Engineer: Which surface of the target, the small subunit of acetolactate synthase 2 from Gammaproteobacteria, does this antibody Fv cover?

Analyst: Mostly a set of strands, with neighboring loops and part of a helix. All structures and binding effects here are computed, not measured.

Engineer: The target sequence is MKHQLSIVANNRSAVLERILRVVRHRGFELTAMSMPQVSGSQIQLALSVCGEYPITQLNKQLDKLIDVTDVTVQKAHQDALNAGRAAV

The starting Fv is VH: EVQLVESGGVLVKPGGSLKLSCAASGFILSYHSMSWVRQTPEKRLEWVATISNKGKATYYTDDVKGRFTVSRDNARNNLFLQMSHLRSEDTGIYYCSRSGVYRQLEFWGRGTTLTVSS VL: DIQMTQSPTSLSVSVGETVTITCRISENVGINLAWYQQKEGKSPQLLVYAASNLADGVPSRFSGSGSGTQYSLKINSLQSEDFGNYYCQHASISTRTFGGGTKVEIK

Predicted starting complex, target first:
């Protein structure tokens, strides 16, 4: 099952690596990634992921990260286009 | 089907307080940041506030900082806007909206009308 | 502060004409730009997100384009149901800003 995620996080060293580690550890494959906005204090990530586990498991773990302030989830069968377009 | 229903808009005197509600259905509220947007009598759209999916972050337009508080109850699928020190320029139709992954406002409620007048 | 200038403020057009509405933003803020349509007495509805993606159910006669500081909404072969108000909207992490709106009305 494919999913689209938007993540807002504090722009701290290694925050991107920590987010991506959670994605991998929860058994999801990253299929696309972009960073639509970066500021001095926060970043936005747009991720496309696929996996067979409930997206709720990933959402809960991302929400636990101290530097993650927002996680928005959208089912990818409606928005596979969003994931691809964010890369351009 | 996604539905957003705002309520609580009434006539209020300047300096008054009011709490707006937004009832959500047809989606998992905790997957989305949510926004309040108002429309003035002149038909301008003005963003008011946004709250992150779990409420860890809130954002406000400068006009309402210190007067308005956005909150959410994800267990009951409700979004709220607590307003105080209301002014005539706060008059308008208040919409709640669900944000998409590019922060577009992809679904809008029907609106609730607030009038601030003597 | 992000300033948004939407033009024109109004258009008087006939069915079948092609309409272009522009939105200029005071600084480059990425692709988080959306277009909304509002018909009389109704709530706004999303037309375009991320500059160029049509929302579900939006007719292909609508298209969005642009990047950086300038964006456009184009309506090819305008239909009678397309009359109404149009708004651009930019979103950053912490703010949302709307354009002033464009009223599209029958000539």
């Amino acid at each position: 099952m494919k999913h689209q995620l938007s993540i807002v996080a504090n722009n701290r060293s290694a925050v991107l690596e920590r987010i991506l580690r959670v994605v991998r550890h929860r058994g999801f494959e990253l299929t696309a990634m972009s960073m639509p906005q970066v500021s001095g204090s926060q970043i936005q990530l747009a991720l496309s992921v696929c996996g067979e586990y409930p997206i709720t498991q990933l959402n809960k773990q991302l929400d636990k990260l101290i530097d993650v302030t927002d996680v928005t989830v959208q089912k990818a069968h409606q928005d596979a286009l969003n994931a691809g377009r964010a890369a351009v | 089907e996604v539905q957003l229903v705002e309520s609580g808009g009434v006539l209020v005197k300047p300096g008054g307080s009011l709490k707006l509600s937004c009832a959500a259905s047809g989606f998992i509220l905790s997957y989305h940041s949510m926004s309040w947007v108002r429309q003035t009598p002149e038909k301008r759209l003005e963003w008011v506030a946004t709250i992150s999916n779990k409420g860890k972050a809130t954002y406000y337009t400068d006009d309402v900082k210190g007067r308005f508080t956005v909150s959410r109850d994800n267990a009951r699928n409700n979004l709220f806007l607590q307003m105080s020190h209301l002014r005539s320029e706060d008059t308008g139709i208040y919409y709640c909206s669900r944000s998409g992954v590019y922060r577009q406002l992809e679904f809008w409620g029907r609106g609730t009308t607030l009038t601030v007048s003597s | 502060d992000i300033q948004m200038t939407q033009s024109p403020t109004s258009l008087s057009v006939s069915v079948g004409e092609t309409v272009t509405i522009t939105c200029r933003i005071s600084e480059n803020v990425g692709i988080n730009l959306a277009w909304y349509q509002q018909k009389e007495g109704k709530s706004p509805q999303l037309l375009v997100y991320a500059a160029s993606n049509l929302a579900d159910g939006v007719p292909s006669r609508f298209s969005g384009s642009g990047s950086g500081t300038q964006y456009s909404l184009k309506i090819n072969s305008l239909q009678s149901e397309d009359f109404g108000n149009y708004y651009c909207q930019h979103a950053s992490i912490s703010t949302r800003t709307f354009g002033g709106g464009t009223k599209v009305e029958i000539k």

Numbering runs sequentially along each chain, not by an antibody scheme. HC and LC mark the binder's heavy and light chains, and unmarked residues are the target's. Each step modifies the parent sequence, the best design so far.

Take HC E106D with LC A91G. HC Glu106 hydrogen-bonds to Gln74, and LC Ala91 grazes Gln37. What happens?

Analyst: The modelled interaction gets stronger, and this becomes the parent sequence. Neither new residue holds a steady contact, but HC Val101 now meets Gln74 and HC Tyr102 meets Pro36. Smaller side chains may let HC CDR3 settle closer, though neither substitution can be credited alone.

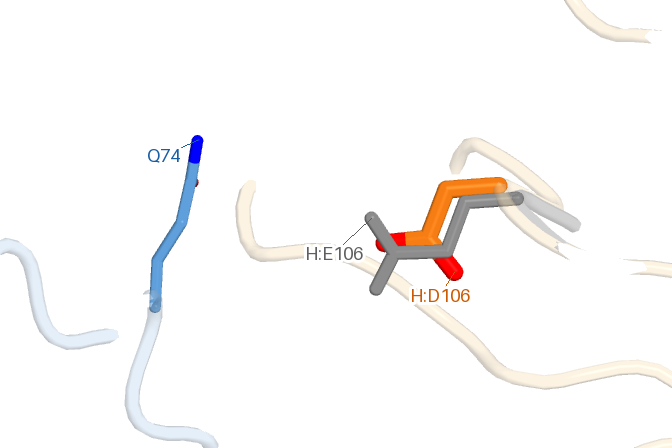
HC E106D beside Gln74, with the old side chain gray, the new one orange and target residues blue. Throughout, dashed lines are the polar contacts of just the one model drawn; the text follows the consensus of the predictions, so the two can differ.

Engineer: What about HC Y31H/H32L/N53M/K56D? HC Tyr31 lies against Asn59 and Val73, and HC His32 skims Val71 to Val73. HC Asn53 hydrogen-bonds to Asp63, Asp70 and Val71, and HC Lys56 to the backbone of Asp63 and Val68.

Analyst: It falls far behind in the prediction, with no reliable placement on the target. Methionine cannot reproduce asparagine's side-chain hydrogen bonds, and aspartate is poorly suited to backbone carbonyls near an acidic residue. Both are plausible causes, but neither is isolated.

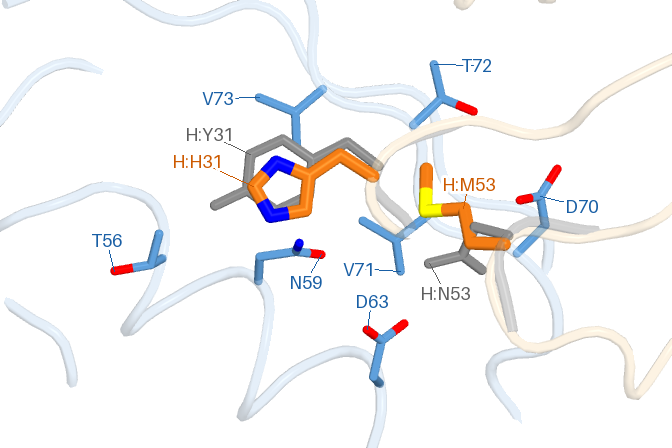
HC Y31H/N53M laid onto the parent's pose, near Thr56, Asn59, Asp63 and Asp70 to Val73.

Engineer: And HC Q104E, where the glutamine has no lasting target contact?

Analyst: Predicted binding is essentially unchanged, so the parent stays. The glutamate only brushes Gln74, probably too peripherally for its charge to matter.

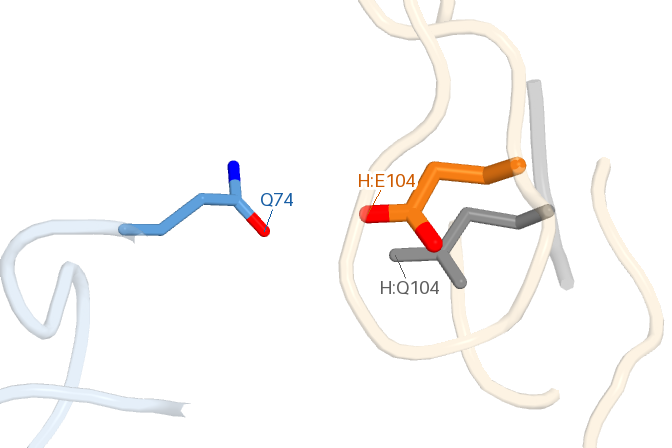
HC Q104E near Gln74.

Engineer: LC Asn32 in CDR1 hydrogen-bonds to Gln44. How does LC N32M fare?

Analyst: It is predicted to bind more weakly. The methionine rests against Pro36 and the binder shifts. HC Tyr31 gains Thr56, and HC Arg103 bonds to Gln37 and Gln44, but HC Val101 loses its backbone bond to Ser6, and HC Tyr102 leaves Pro36 and Ala46. In this background, methionine may compete with that tyrosine for Pro36.

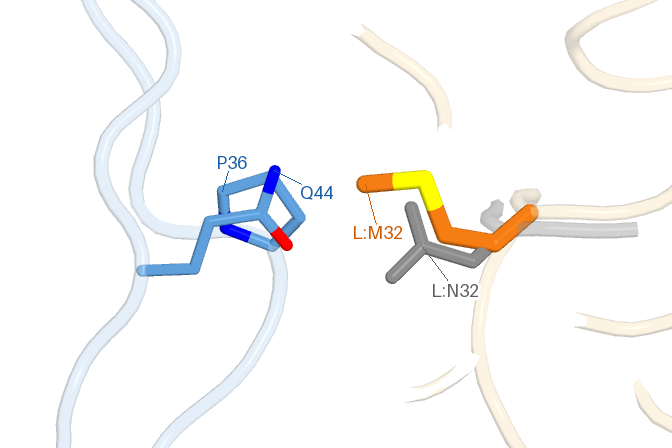
LC N32M with Pro36 and Gln44.

Engineer: HC Tyr59 just reaches Gln42. What does HC Y59F do?

Analyst: The two come out level in the prediction, and the parent is kept. Phenylalanine makes no steady contact, so the hydroxyl seems to contribute little.

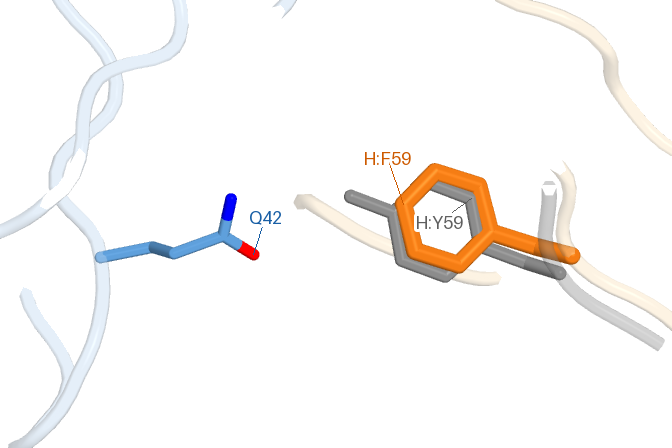
HC Y59F near Gln42.

Engineer: Consider HC S30N/Y59L. HC Ser30 lightly touches Val71, and HC Tyr59 has that faint contact with Gln42.

Analyst: The modelled interaction gets much weaker, and no dependable pose emerges. Such marginal contacts don't explain the loss. Either substitution might disturb the shape of the binding loops.

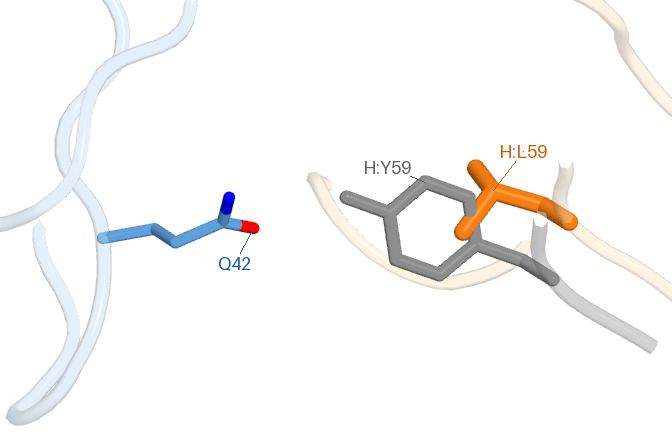
HC Y59L near Gln42.

Engineer: How about HC S33M with LC N53S? HC Ser33 grazes Asp70 and Thr72, and LC Asn53 grazes Val88 at the target's tail.

Analyst: That pair is predicted to bind far more weakly, and its position is uncertain. A long methionine may not fit where serine sits against the strand, although the LC substitution could contribute.

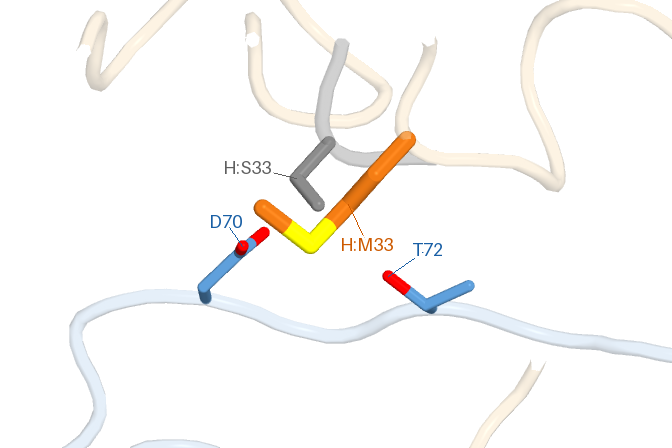
HC S33M with Asp70 and Thr72.

Engineer: In CDR3, HC Arg103 leans on Gln44 and forms a salt bridge with Asp70. What follows from HC R103L?

Analyst: It comes out ahead in the prediction and becomes the parent sequence. Leucine keeps the Gln44 contact without the salt bridge, while LC Ile93 loses its packing against Gln37. No new contact explains the gain. A compact nonpolar side chain may simply cost less to bury against these strands than a flexible, charged one.

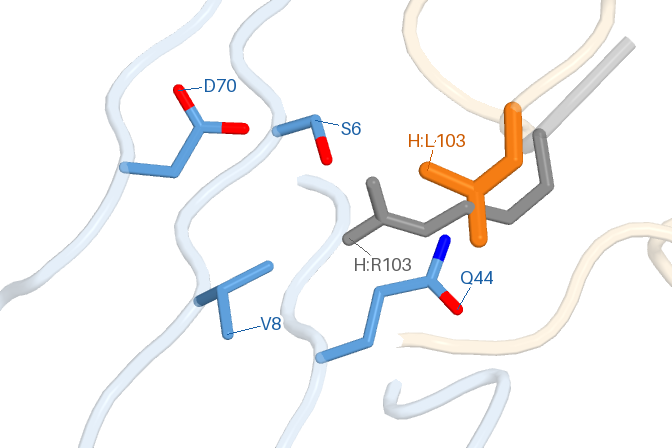
HC R103L among Ser6, Val8, Gln44 and Asp70.

Engineer: Take HC Y59R/S99G/D106T with LC G30P. In this parent, HC Asp106 hydrogen-bonds to Gln74. HC Tyr59, HC Ser99 and LC Gly30 only skim Gln42, Thr72 and Pro36, respectively.

Analyst: The modelled interaction gets weaker. HC Arg59 bonds to Gln42 and LC Ile93 regains Gln37, but HC Thr106 merely brushes Gln74, and the new glycine and proline stay marginal. HC Lys54 also loses a salt bridge with Asp63, and LC Ile93 leaves Val8. Those losses probably outweigh the gains.

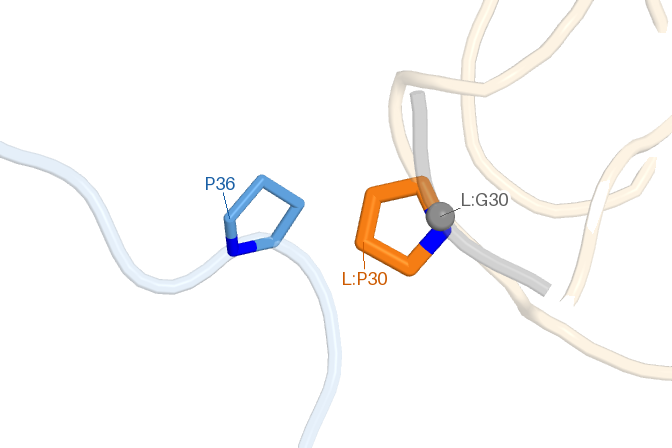
LC G30P near Pro36.

Engineer: What of HC Y31F/Y102A with LC N32M/D56L? HC Tyr31 contacts Ile55, Asn59 and Val73 and hydrogen-bonds to Thr56. HC Tyr102 covers Pro36 and Ala46, LC Asn32 bonds to Gln44, and LC Asp56 grazes His77.

Analyst: This variant is predicted to bind more tightly and is the new parent sequence. HC Phe31 nestles against Ile55, Thr56, Asn59 and Val73, keeping the backbone bond to Val73. HC Ala102 has no steady contact, LC Met32 takes over Pro36, and LC Leu56 remains peripheral. HC Val101 adds Thr72 and LC Ile93 recovers Gln37, while backbone bonds from HC Ser33 to Thr72 and HC Val101 to Gln44 disappear.

LC N32M alone was unfavorable, so removing HC Tyr102 may make room for it. This step cannot apportion the credit, however.

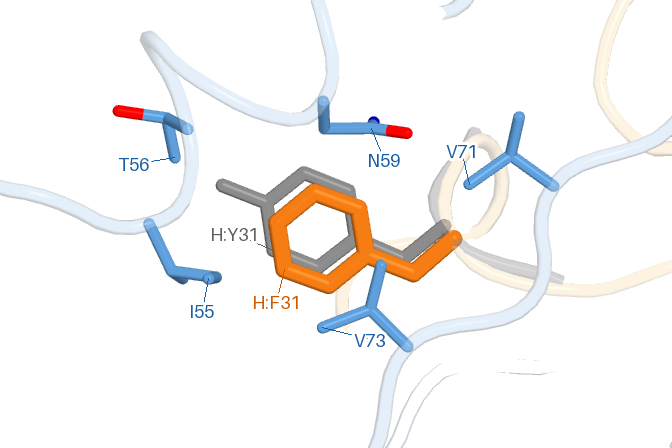
HC Y31F among Ile55, Thr56, Asn59, Val71 and Val73.

Engineer: HC Val101 now sits against Gln4, Leu5, Ser6, Thr72 and Gln74, with a backbone hydrogen bond to Gln74. What does HC V101P give?

Analyst: A much weaker modelled interaction. Proline loses Leu5 and Thr72, and its backbone bonds to Ser6 and Gln44 instead of Gln74. HC His32 and HC Asp106 also let go of Gln74. The rigid ring probably reshapes the loop and undoes the contacts around that glutamine.

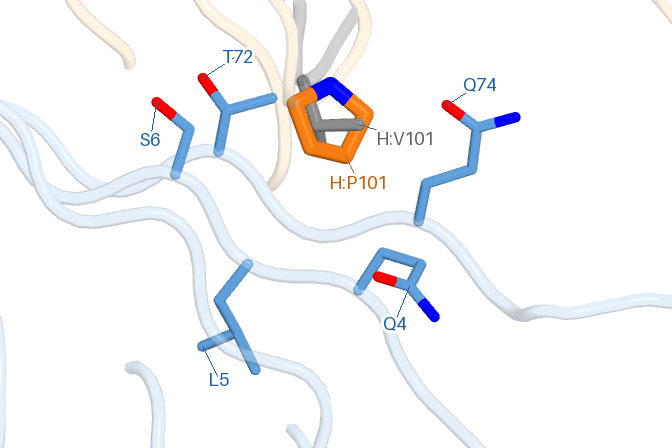
HC V101P with Gln4, Leu5, Ser6, Thr72 and Gln74.

Engineer: And HC F31Y/S52I? HC Phe31 occupies the patch between the helix and Val73, while HC Ser52 hydrogen-bonds to the Thr69 backbone and touches Asp70.

Analyst: It comes out far behind in the prediction, without a trustworthy pose. Earlier parents accommodated HC Tyr31, so suspicion falls on the isoleucine, which adds bulk and lacks serine's hydroxyl. That remains an inference.

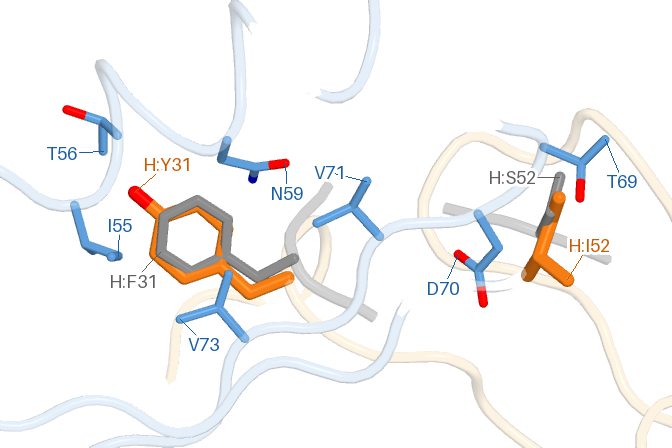
HC F31Y/S52I with Ile55, Thr56, Asn59, Thr69, Asp70, Val71 and Val73.

Engineer: Consider HC S52V/Y59Q/V101I with LC G30N. HC Ser52 holds the Thr69 backbone, HC Tyr59 grazes Gln42, HC Val101 spans the strands from Gln4 to Gln74, and LC Gly30 has no steady partner.

Analyst: Predicted binding is weaker. HC Val52 touches Asp70 but loses the Thr69 bond, and HC Gln59 makes no lasting contact. HC Ile101 keeps valine's packing, though its backbone bonds switch to Ser6 and Gln44. As the pose shifts, LC Asn30 bonds to the Pro36 backbone and LC Met32 reaches Gln37, but HC Lys56 releases the Leu65 backbone. A loosened HC CDR2 may be responsible.

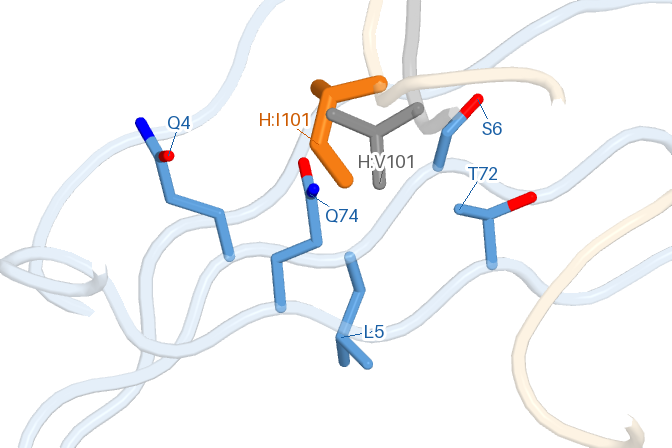
HC V101I with Gln4, Leu5, Ser6, Thr72 and Gln74.

Engineer: How does HC N53Y/Y59W/D106R with LC I93L do? HC Asn53 bonds to Asp63, Asp70 and Val71, HC Tyr59 skims Gln42, and HC Asp106 bonds to Gln74. LC Ile93 lies among Val8, Gln37, Gln42, Ile43 and Gln44.

Analyst: It is predicted to bind much more weakly, and cannot be placed with confidence. Tyrosine may overfill the asparagine's polar site, but the reversed charge, larger ring or altered branching elsewhere could also be to blame.

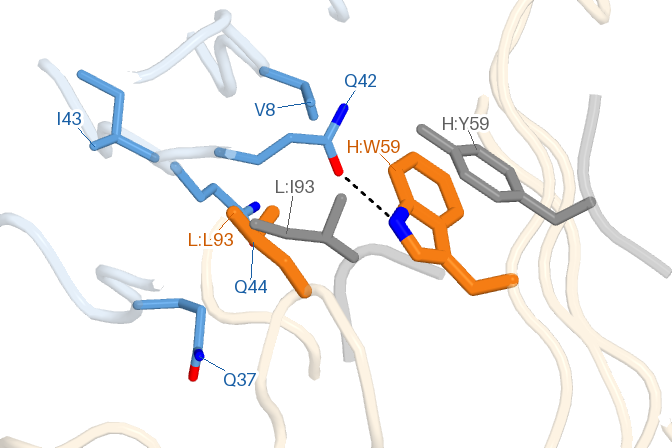
LC I93L and HC Y59W with Val8, Gln37, Gln42, Ile43 and Gln44.

Engineer: What about HC V101Q alone, replacing the valine against Gln4 to Ser6, Thr72 and Gln74?

Analyst: The modelled interaction gets weaker. The new residue makes backbone bonds to Ser6 and Gln74, yet packs only against Gln4. A long polar side chain apparently covers these strands less well than compact valine.

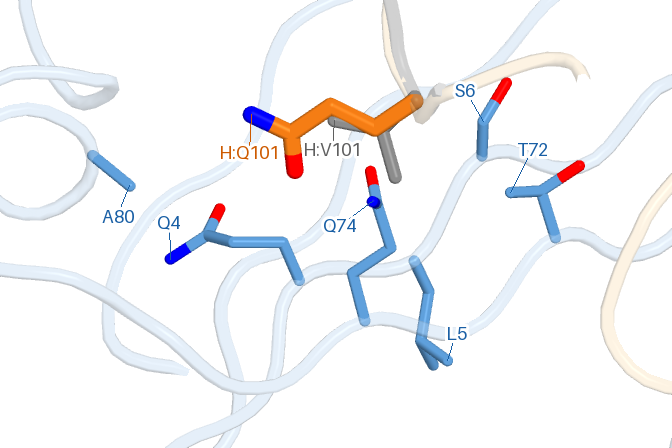
HC V101Q with Gln4, Leu5, Ser6, Thr72, Gln74 and Ala80.

Engineer: Take HC F31V/S99F/V101I with LC S92T. HC Phe31 and HC Val101 fill their patches by the helix and on the strands, while HC Ser99 brushes Thr72 and LC Ser92 brushes Gln37.

Analyst: The prediction puts it far behind, with no credible pose. HC Ile101 was accommodated in an earlier variant, so losing the ring at HC position 31 or crowding HC position 99 seems the likelier cause, though neither is isolated.

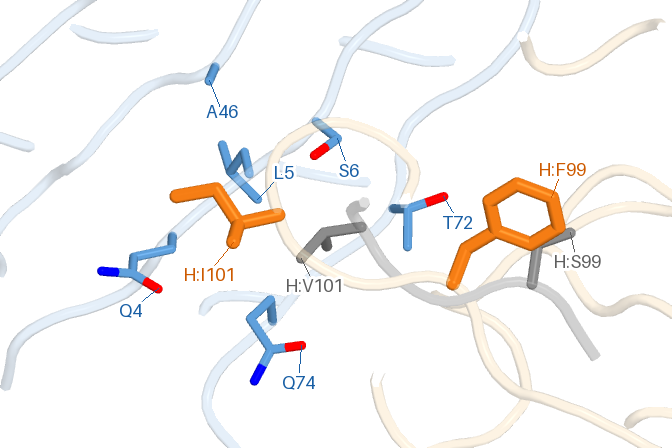
HC V101I/S99F with Gln4, Leu5, Ser6, Ala46, Thr72 and Gln74.

Engineer: Which design is best overall?

Analyst: The one carrying HC Y31F/Y102A/R103L/E106D and LC N32M/D56L/A91G. It is predicted to bind far more tightly than the start, with a confidently modelled interface.

Its sequence is VH: EVQLVESGGVLVKPGGSLKLSCAASGFILSFHSMSWVRQTPEKRLEWVATISNKGKATYYTDDVKGRFTVSRDNARNNLFLQMSHLRSEDTGIYYCSRSGVALQLDFWGRGTTLTVSS VL: DIQMTQSPTSLSVSVGETVTITCRISENVGIMLAWYQQKEGKSPQLLVYAASNLALGVPSRFSGSGSGTQYSLKINSLQSEDFGNYYCQHGSISTRTFGGGTKVEIK

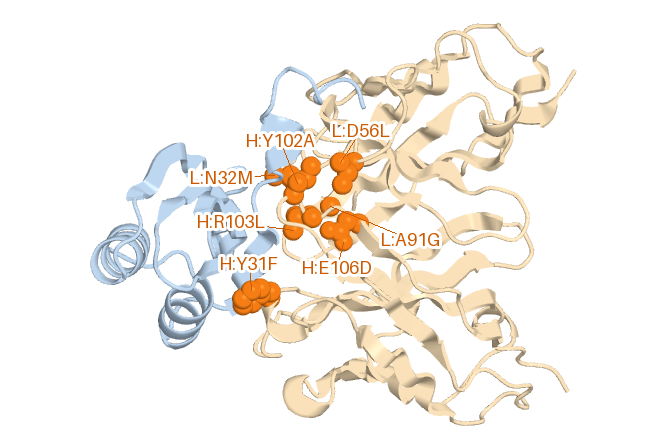
The whole final complex, with the target pale blue, the binder pale orange and side chains that differ from the start as orange spheres.

Engineer: So what does this target want from a binder?

Analyst: The predictions favor nonpolar packing framed by hydrogen bonds. That means an aromatic ring at HC 31 between the helix and Val73, valine at HC 101 on the strands, and leucine over arginine at HC 103. LC Ile93 covers Val8 and Gln42 to Gln44, while LC Met32 at Pro36 is favored only in the combination that includes HC Ala102.

The favored designs keep HC Ser52, HC Asn53, HC Lys54 and HC Lys56 along Asp63 to Val71, with small polar side chains and lysines facing acidic groups and exposed backbone. HC Asp106 supplies a hydrogen bond to Gln74.

The predictions argue most directly against proline or glutamine at HC 101. Larger hydrophobic residues at HC 33, 52, 53 and 99 also look unfavorable, though that evidence comes only from combined substitutions.